Nanobody substitutions against the active-site surface of Halarchaeum thioredoxin

The surface covered by the binder is a mostly nonpolar patch of thioredoxin from Halarchaeum, built largely from loops, with smaller contributions from helices and a strand. It includes part of the Trp-Cys-Gly-Pro-Cys motif, whose two cysteines carry out thioredoxin's redox chemistry. Tryptophan, proline, glycine, isoleucine and valine give the patch its greasy character, and acidic residues lie along one edge. The binder was a nanobody, a single antibody domain of 117 residues. The complexes were modeled and the binding outcomes predicted from those models; nothing here was measured.

Target sequence: MAEREPDEIESLRAKRREDLIETAEAPSTPDDPVYVNSQSELEEAVGEYDVVLVDFYADWCGPCRMLEPVLESLATKTDAAVVKVDIEQNQPLATQYGVQGIPNVVVFANGEPVERVVGVRDEDYYANLVSEAGR
Starting nanobody sequence: QVQLVESGGGLVQSGDSLRLSCTASGRTSGISDMGWYRQAPGKRRELVADISKGGVAKYADSVKGRFTISRDNTKDTVYLQMNSLKPEDTAVYYCNALVLTELVDYWGKGTQVTVSS

Predicted structure:
Amino acid sequence: MAEREPDEIESLRAKRREDLIETAEAPSTPDDPVYVNSQSELEEAVGEYDVVLVDFYADWCGPCRMLEPVLESLATKTDAAVVKVDIEQNQPLATQYGVQGIPNVVVFANGEPVERVVGVRDEDYYANLVSEAGR
Amino acid sequence: QVQLVESGGGLVQSGDSLRLSCTASGRTSGISDMGWYRQAPGKRRELVADISKGGVAKYADSVKGRFTISRDNTKDTVYLQMNSLKPEDTAVYYCNALVLTELVDYWGKGTQVTVSS
Repeated sequence: MAEREPDEIESLRAKRREDLIETAEAPSTPDDPVYVNSQSELEEAVGEYDVVLVDFYADWCGPCRMLEPVLESLATKTDAAVVKVDIEQNQPLATQYGVQGIPNVVVFANGEPVERVVGVRDEDYYANLVSEAGR
Repeated sequence: QVQLVESGGGLVQSGDSLRLSCTASGRTSGISDMGWYRQAPGKRRELVADISKGGVAKYADSVKGRFTISRDNTKDTVYLQMNSLKPEDTAVYYCNALVLTELVDYWGKGTQVTVSS
């Protein structure tokens, strides 16, 4: 018995590959999650957009993979940019933000962190946070 | 939130044994699985062993037969008995806890294990 479900993970990966996103001419934010690999890249991303959802994740994290389709939907449906930080490749960033459990989503408004969500929530939960942060 | 504190790491010689322990504190009632990951310099973190609340253990192939994971649910503590240690086992060992009620993986700050030849 797997505490993390390999079949569920493979299903999510297959769905992601099938959900190819054409470049949209959206006026303000990317339609796909953006992957950053340094503090300067993260700072550029959170400063570039009004609202940014920064997802700290790792490939070994089952709940993180469950959150992936939620974040992809949010990137398309909301004005938030979705930024992903692999904690294995960015350990100093994870430490700087006090990340000890994943998934860990930090909501930035105008370059400043305003909310933090540890664990997985429904898409509507994050959409409400994005709406509140944009006000 | 759950906090995890590892102990038992150190410097040992090839062939020696070590026993790691990790105690969870905070909101521990939701913990389903506990386990150990390790990360050697320049490598990604890998699963070493985990154990369910019911005592079902799983091991990485590289440690089967040498490492044993066990768990005391009354103390929210997980142990890793490491026998016949090899230099290849040198890594930071991280305690991990999966909280299914919140869908979150927690880990501790890690404990260094160094195996010299």

Both chains were numbered sequentially from their first residue, so the nanobody numbers do not follow an antibody scheme. In the starting model, the third binding loop (CDR3) did most of the work. Binder L98 and L103 packed against target P63, with L103 also reaching M66 and V120. Binder V104 and Y106 lay against the loop containing target G101, and D105 contacted W60. The backbones of binder E102 and D105 hydrogen-bonded to those of target V120 and I102. Framework residue W107 packed broadly over target W60, I87 and the V99-I102 loop, while binder Q39 hydrogen-bonded to target Q91. At the acidic edge, binder R44 paired with target D59 and D86, and binder R45 with target E88. Each candidate below was built on the working design, meaning the best one so far.

The first candidate carried Y106->I, near the end of CDR3. The entry for Y106->I listed its predicted effect on binding as null, and the working design was retained. Y106 had packed on target G101, and I106 did the same. The aromatic ring was therefore probably not essential here, since another sizeable nonpolar side chain could cover the glycine. Elsewhere, binder L103 gained a backbone hydrogen bond to target V120, while binder R44 lost its salt bridge with target D59.

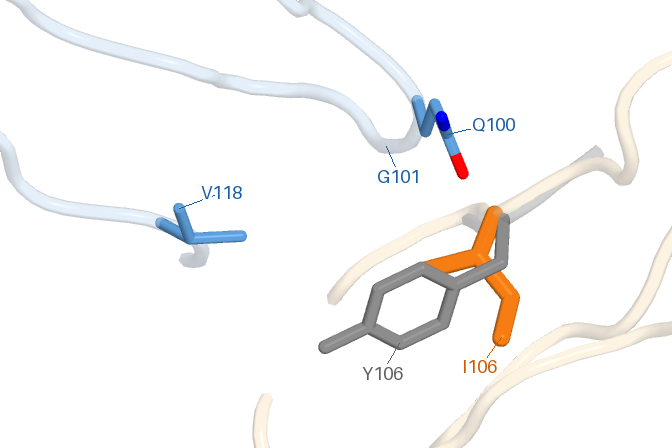
Close-up of Y106->I with target residues Q100, G101 and V118; the old side chain is gray, the new one orange and the target's residues blue. Here and below, any dashes link polar atoms that lie close in one sampled model; the text goes by what most predictions agree on, which may be fewer bonds.

The next candidate carried D33->H, in the first binding loop (CDR1). Annotation for D33->H: strongly affinity-reducing, as predicted, so the substitution was dropped. D33 had made no steady contact with the target, and the model with H33 did not settle into a dependable arrangement. The contacts do not explain so large a loss. They show only that a residue without a visible partner can still matter to the prediction.

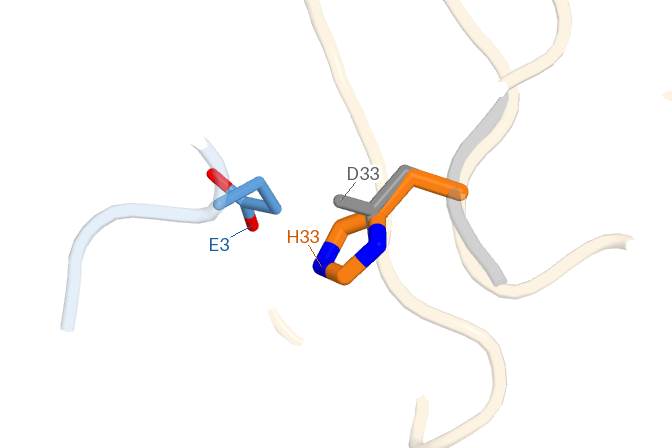
Close-up of D33->H, with the variant laid onto the earlier design's pose and target residue E3 drawn.

D33->V/Y106->T followed, pairing a CDR1 substitution with one in CDR3. The D33->V/Y106->T variant was predicted to show far weaker binding than the working design, which stayed unchanged. Position 33 again began without a steady target contact, whereas Y106 had packed on target G101. Neither new side chain could be placed reliably. Threonine is smaller and more polar than tyrosine, which may have suited the glycine surface poorly, but the pair does not show which substitution did the damage.

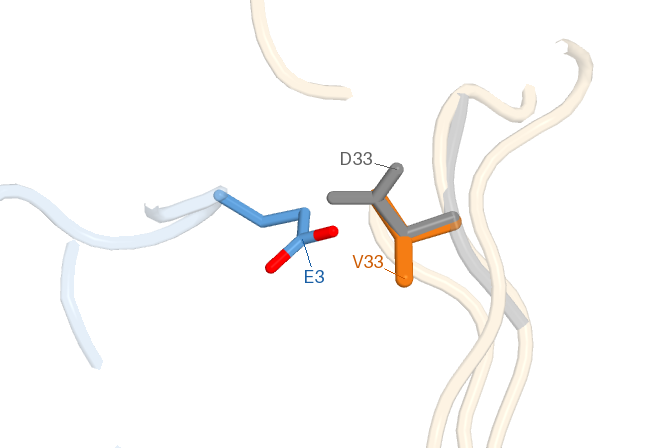
Close-up of D33->V, with the variant laid onto the earlier design's pose and target residue E3 drawn.

The fourth candidate carried L98->Y, at the start of CDR3. Once L98->Y was introduced, the binder became a much weaker one by prediction, and L98 was kept. L98 had packed on target P63, but no trustworthy placement emerged for Y98. Tyrosine is bulkier than leucine and may not have been accommodated by this version of the loop. That inference concerns the starting loop only, not tyrosine at this position in general.

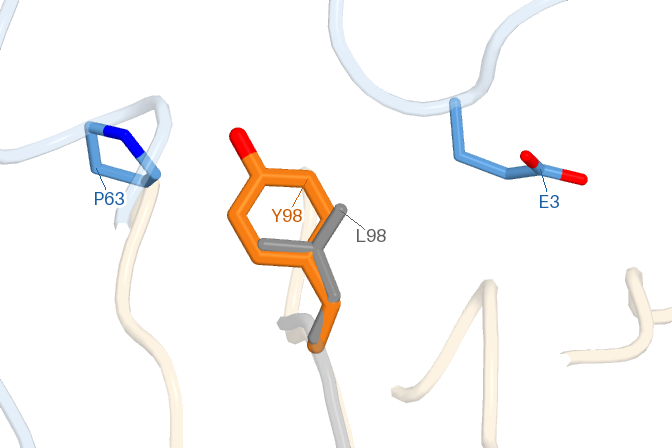
Close-up of L98->Y, with the variant laid onto the earlier design's pose and target residues E3 and P63 drawn.

V104->Q then altered the middle of the CDR3 contact region. The entry for V104->Q listed its predicted effect on binding as strongly unfavorable, and the valine remained. V104 had packed on target G101 and I102, while Q104 had no reliable modeled position. Glutamine is longer and polar, so it was probably a poor match for a nonpolar surface that valine had covered.

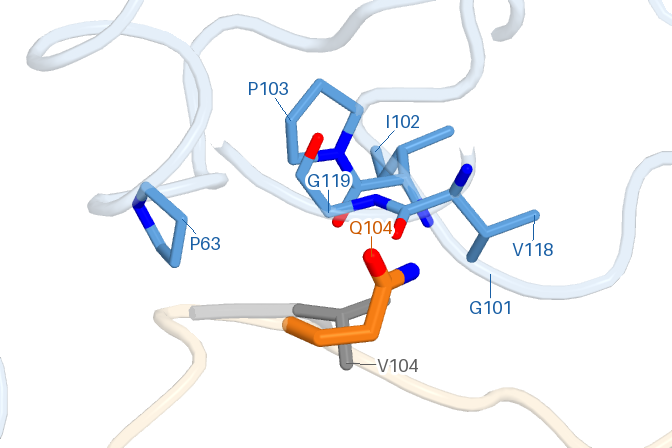
Close-up of V104->Q, with the variant laid onto the earlier design's pose and target residues P63, G101, I102, P103, V118 and G119 drawn.

The next candidate carried D105->Y, also in CDR3. Annotation for D105->Y: strongly affinity-enhancing, as predicted, and Y105 was carried into the working design. D105 had touched target W60 and hydrogen-bonded through its backbone to the backbone of I102. Y105 kept both interactions and added packing on target C61 and P63. A plausible reason is that a broad aromatic side chain suits this nonpolar patch better than a small charged one. The gain was predicted even though binder R44 lost its salt bridge with target D59.

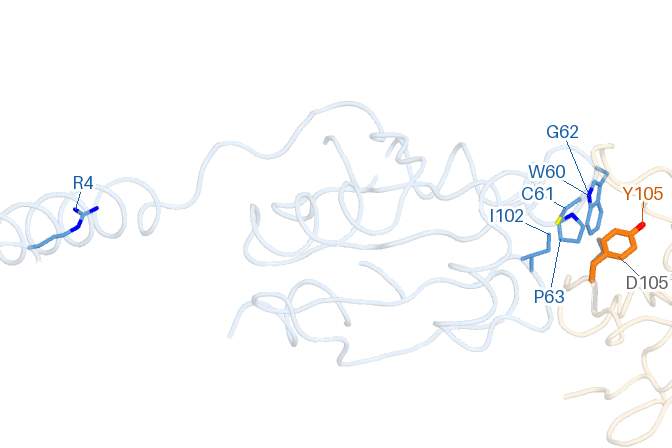
Close-up of D105->Y with target residues R4, W60, C61, G62, P63 and I102.

With Y105 in place, V104->A was tried beside it. The V104->A variant was predicted to show stronger binding than the working design, and A104 was carried forward. V104 now packed on target G101, I102 and G119. A104 made only light contact, spread over target P63, I102, P103, V118 and G119, and binder W107 lost its packing on target W60. The contact changes alone do not account for the improvement. One possibility is that alanine, small and still nonpolar, relieved crowding in this tight region.

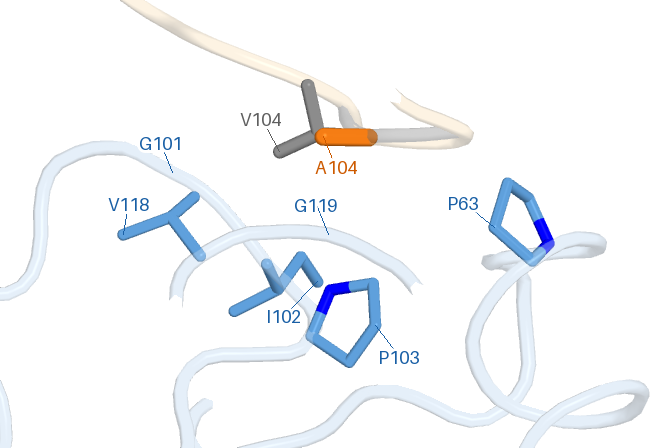
Close-up of V104->A with target residues P63, G101, I102, P103, V118 and G119.

L100->E/Y106->V came next, both in CDR3. Once L100->E/Y106->V was introduced, the binder was predicted to be neither appreciably tighter nor weaker, and neither substitution was kept. Position 100 lacked a steady target contact before and after. Y106 had packed on target G101 and V118, whereas V106 retained only G101. Binder E102 gained a salt bridge with target R121, an attraction between opposite charges that may have offset the smaller contact at position 106.

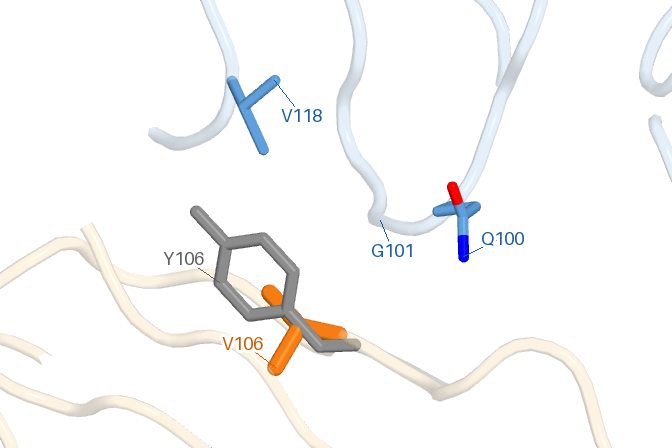
Close-up of Y106->V with target residues Q100, G101 and V118.

L100->E/E102->Q combined two nearby CDR3 positions. The entry for L100->E/E102->Q listed its predicted effect on binding as null, so the working design stood. E100, like L100, had no steady partner on the target. The backbone of residue 102 kept its hydrogen bond to the backbone of target V120 whether the side chain was glutamate or glutamine. Because that bond does not depend on the side chain, its survival fits the unchanged prediction.

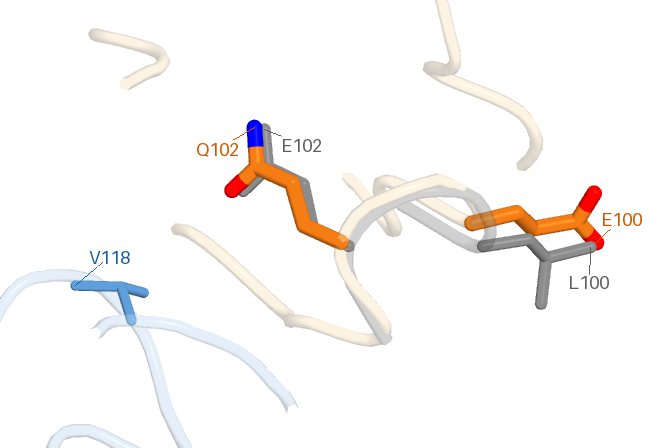
Close-up of L100->E/E102->Q with target residue V118.

S52->N/L100->E paired a substitution in the second binding loop (CDR2) with the same CDR3 substitution. Annotation for S52->N/L100->E: affinity-neutral, as predicted, and neither was adopted. Neither position had a steady target contact before or after. Serine and asparagine are both polar and uncharged, so position 52 offered little reason to expect a large shift.

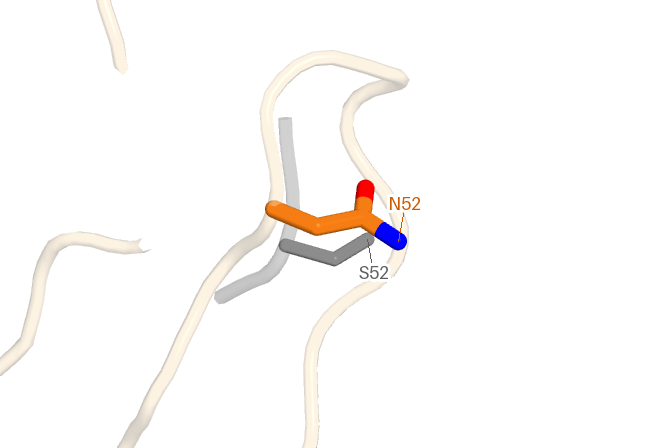
Close-up of S52->N, where no target residue is close enough to be drawn.

E102->Q/Y106->V brought together two substitutions already seen in other pairs. The E102->Q/Y106->V variant was predicted to show far weaker binding than the working design, and both were left out. Before the change, the backbone of E102 bonded to that of target V120, and Y106 packed on target G101 and V118. Afterward, neither residue had a dependable modeled position. Each substitution had been predicted neutral alongside L100->E, so the loss cannot be assigned to one of them, and the contacts do not explain why this pairing fared so differently.

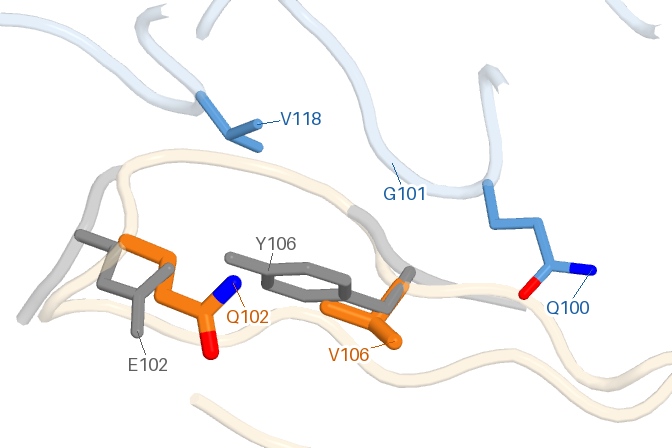
Close-up of E102->Q/Y106->V, with the variant laid onto the earlier design's pose and target residues Q100, G101 and V118 drawn.

L103->F enlarged a central CDR3 side chain. Once L103->F was introduced, the binder was predicted to become a weaker one, and L103 was retained. Both L103 and F103 packed on target P63, M66 and V120, so the list of partners does not reveal the cause. The larger, more rigid phenylalanine may simply have fitted less comfortably among them.

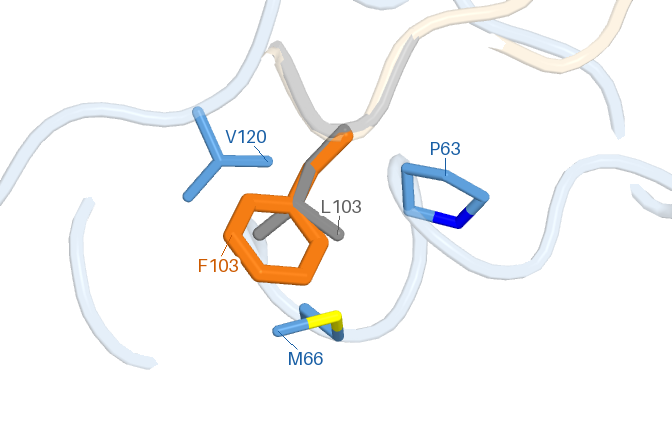
Close-up of L103->F with target residues P63, M66 and V120.

L98->Y/L100->E returned tyrosine to position 98, now with Y105 and A104 already present. The entry for L98->Y/L100->E listed its predicted effect on binding as favorable, and both substitutions entered the working design. L98 had made only slight contact with target P63, whereas Y98 packed on it properly. An aromatic ring against proline is a reasonable source of the gain. E100 still had no steady target contact, but the two substitutions were not separated, so its share is unknown. The contrast with the earlier L98->Y candidate suggests that the surrounding loop affects whether this tyrosine is accepted.

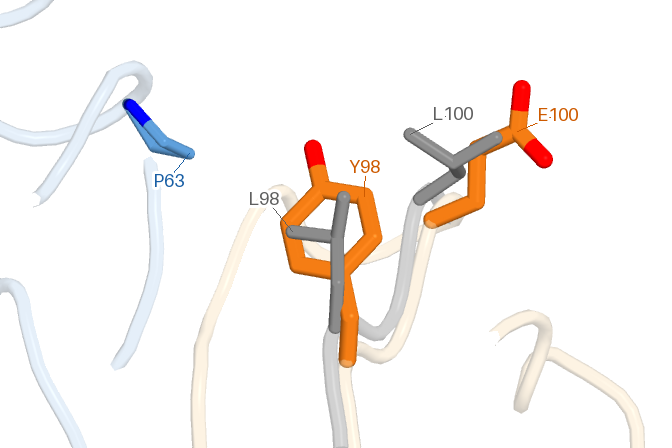
Close-up of L98->Y/L100->E with target residue P63.

L103->V/Y106->V trimmed two nonpolar contact residues. Annotation for L103->V/Y106->V: affinity-neutral, as predicted, and the working design did not change. V103 packed on target P63, M66 and V120, just as L103 had. V106 kept target G101 but lost V118. Binder E102 gained a salt bridge with target R121, and the backbone of binder W107 gained a hydrogen bond to target Q100. These additions may have balanced the reduced packing.

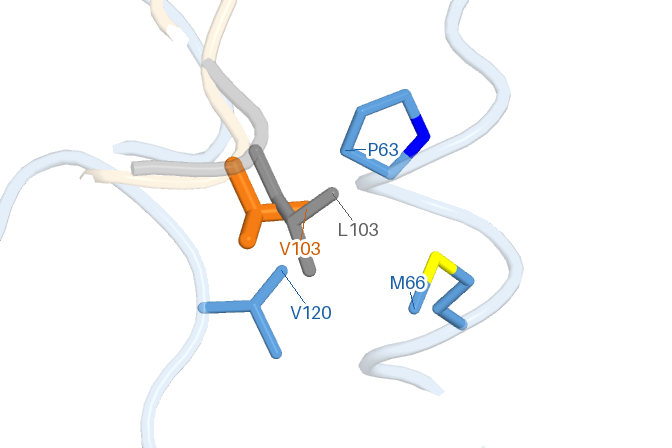
Close-up of L103->V with target residues P63, M66 and V120.

Y98->D/L103->F altered both residues that packed on target P63. The Y98->D/L103->F variant was predicted to show weaker binding than the working design, so Y98 and L103 stayed. D98 had no steady target contact, while F103 packed on target P63, M66 and V120 as L103 had. A small charged side chain is a poor substitute for an aromatic one against proline. Still, L103->F had also been unfavorable alone, so the loss cannot be credited to D98 by itself.

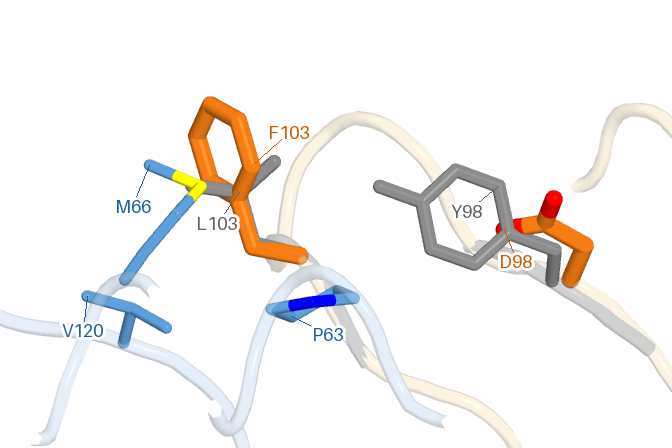
Close-up of Y98->D/L103->F with target residues P63, M66 and V120.

The best design overall therefore carried L98->Y, L100->E, V104->A and D105->Y, and its binding was predicted to be far stronger than that of the starting nanobody.

Final nanobody sequence: QVQLVESGGGLVQSGDSLRLSCTASGRTSGISDMGWYRQAPGKRRELVADISKGGVAKYADSVKGRFTISRDNTKDTVYLQMNSLKPEDTAVYYCNAYVETELAYYWGKGTQVTVSS

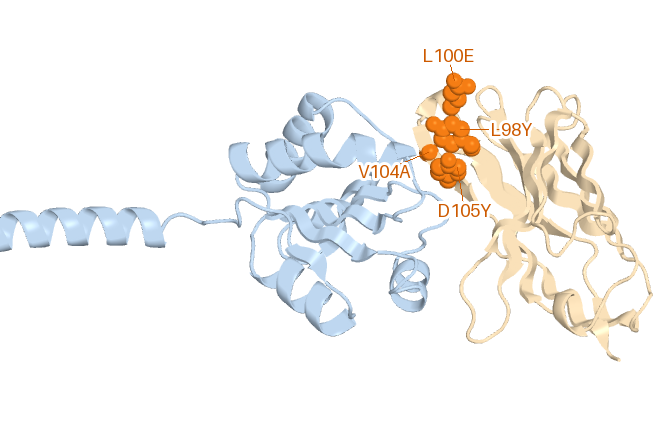
The whole final complex, with the target in pale blue, the binder in pale orange and the side chains that differ from the start as orange spheres.

Taken together, the predictions favor a binder that lays a mostly nonpolar CDR3 across this target. Position 105 carried the clearest lesson: a tyrosine there, spread over target W60, C61 and P63, was strongly preferred to aspartate. At position 98, tyrosine against target P63 was favored only in the improved loop and together with L100->E; in the starting loop it was strongly disfavored. Position 103 calls for a medium-sized nonpolar side chain. Leucine served well and valine was tolerated alongside Y106->V, but phenylalanine was unfavorable both alone and in a pair. Position 104 appears to want something small and nonpolar, with alanine favored over valine and glutamine best avoided, although the two were tested in different versions of the loop.

Position 106 accepted isoleucine, and valine in some pairings, but valine with E102->Q was strongly disfavored, as was threonine with D33->V. Keeping tyrosine there is the cautious choice. D33 is also best left alone, for reasons the contacts do not show. Positions 52 and 100 offered no steady target contact and no clear lever of their own. The backbone pairings of binder residues 102 and 105 with target V120 and I102, the hydrogen bond from binder Q39 to target Q91, and the broad packing of binder W107 persisted in the final model. They are sensible features to preserve, though Q39 and W107 were never varied.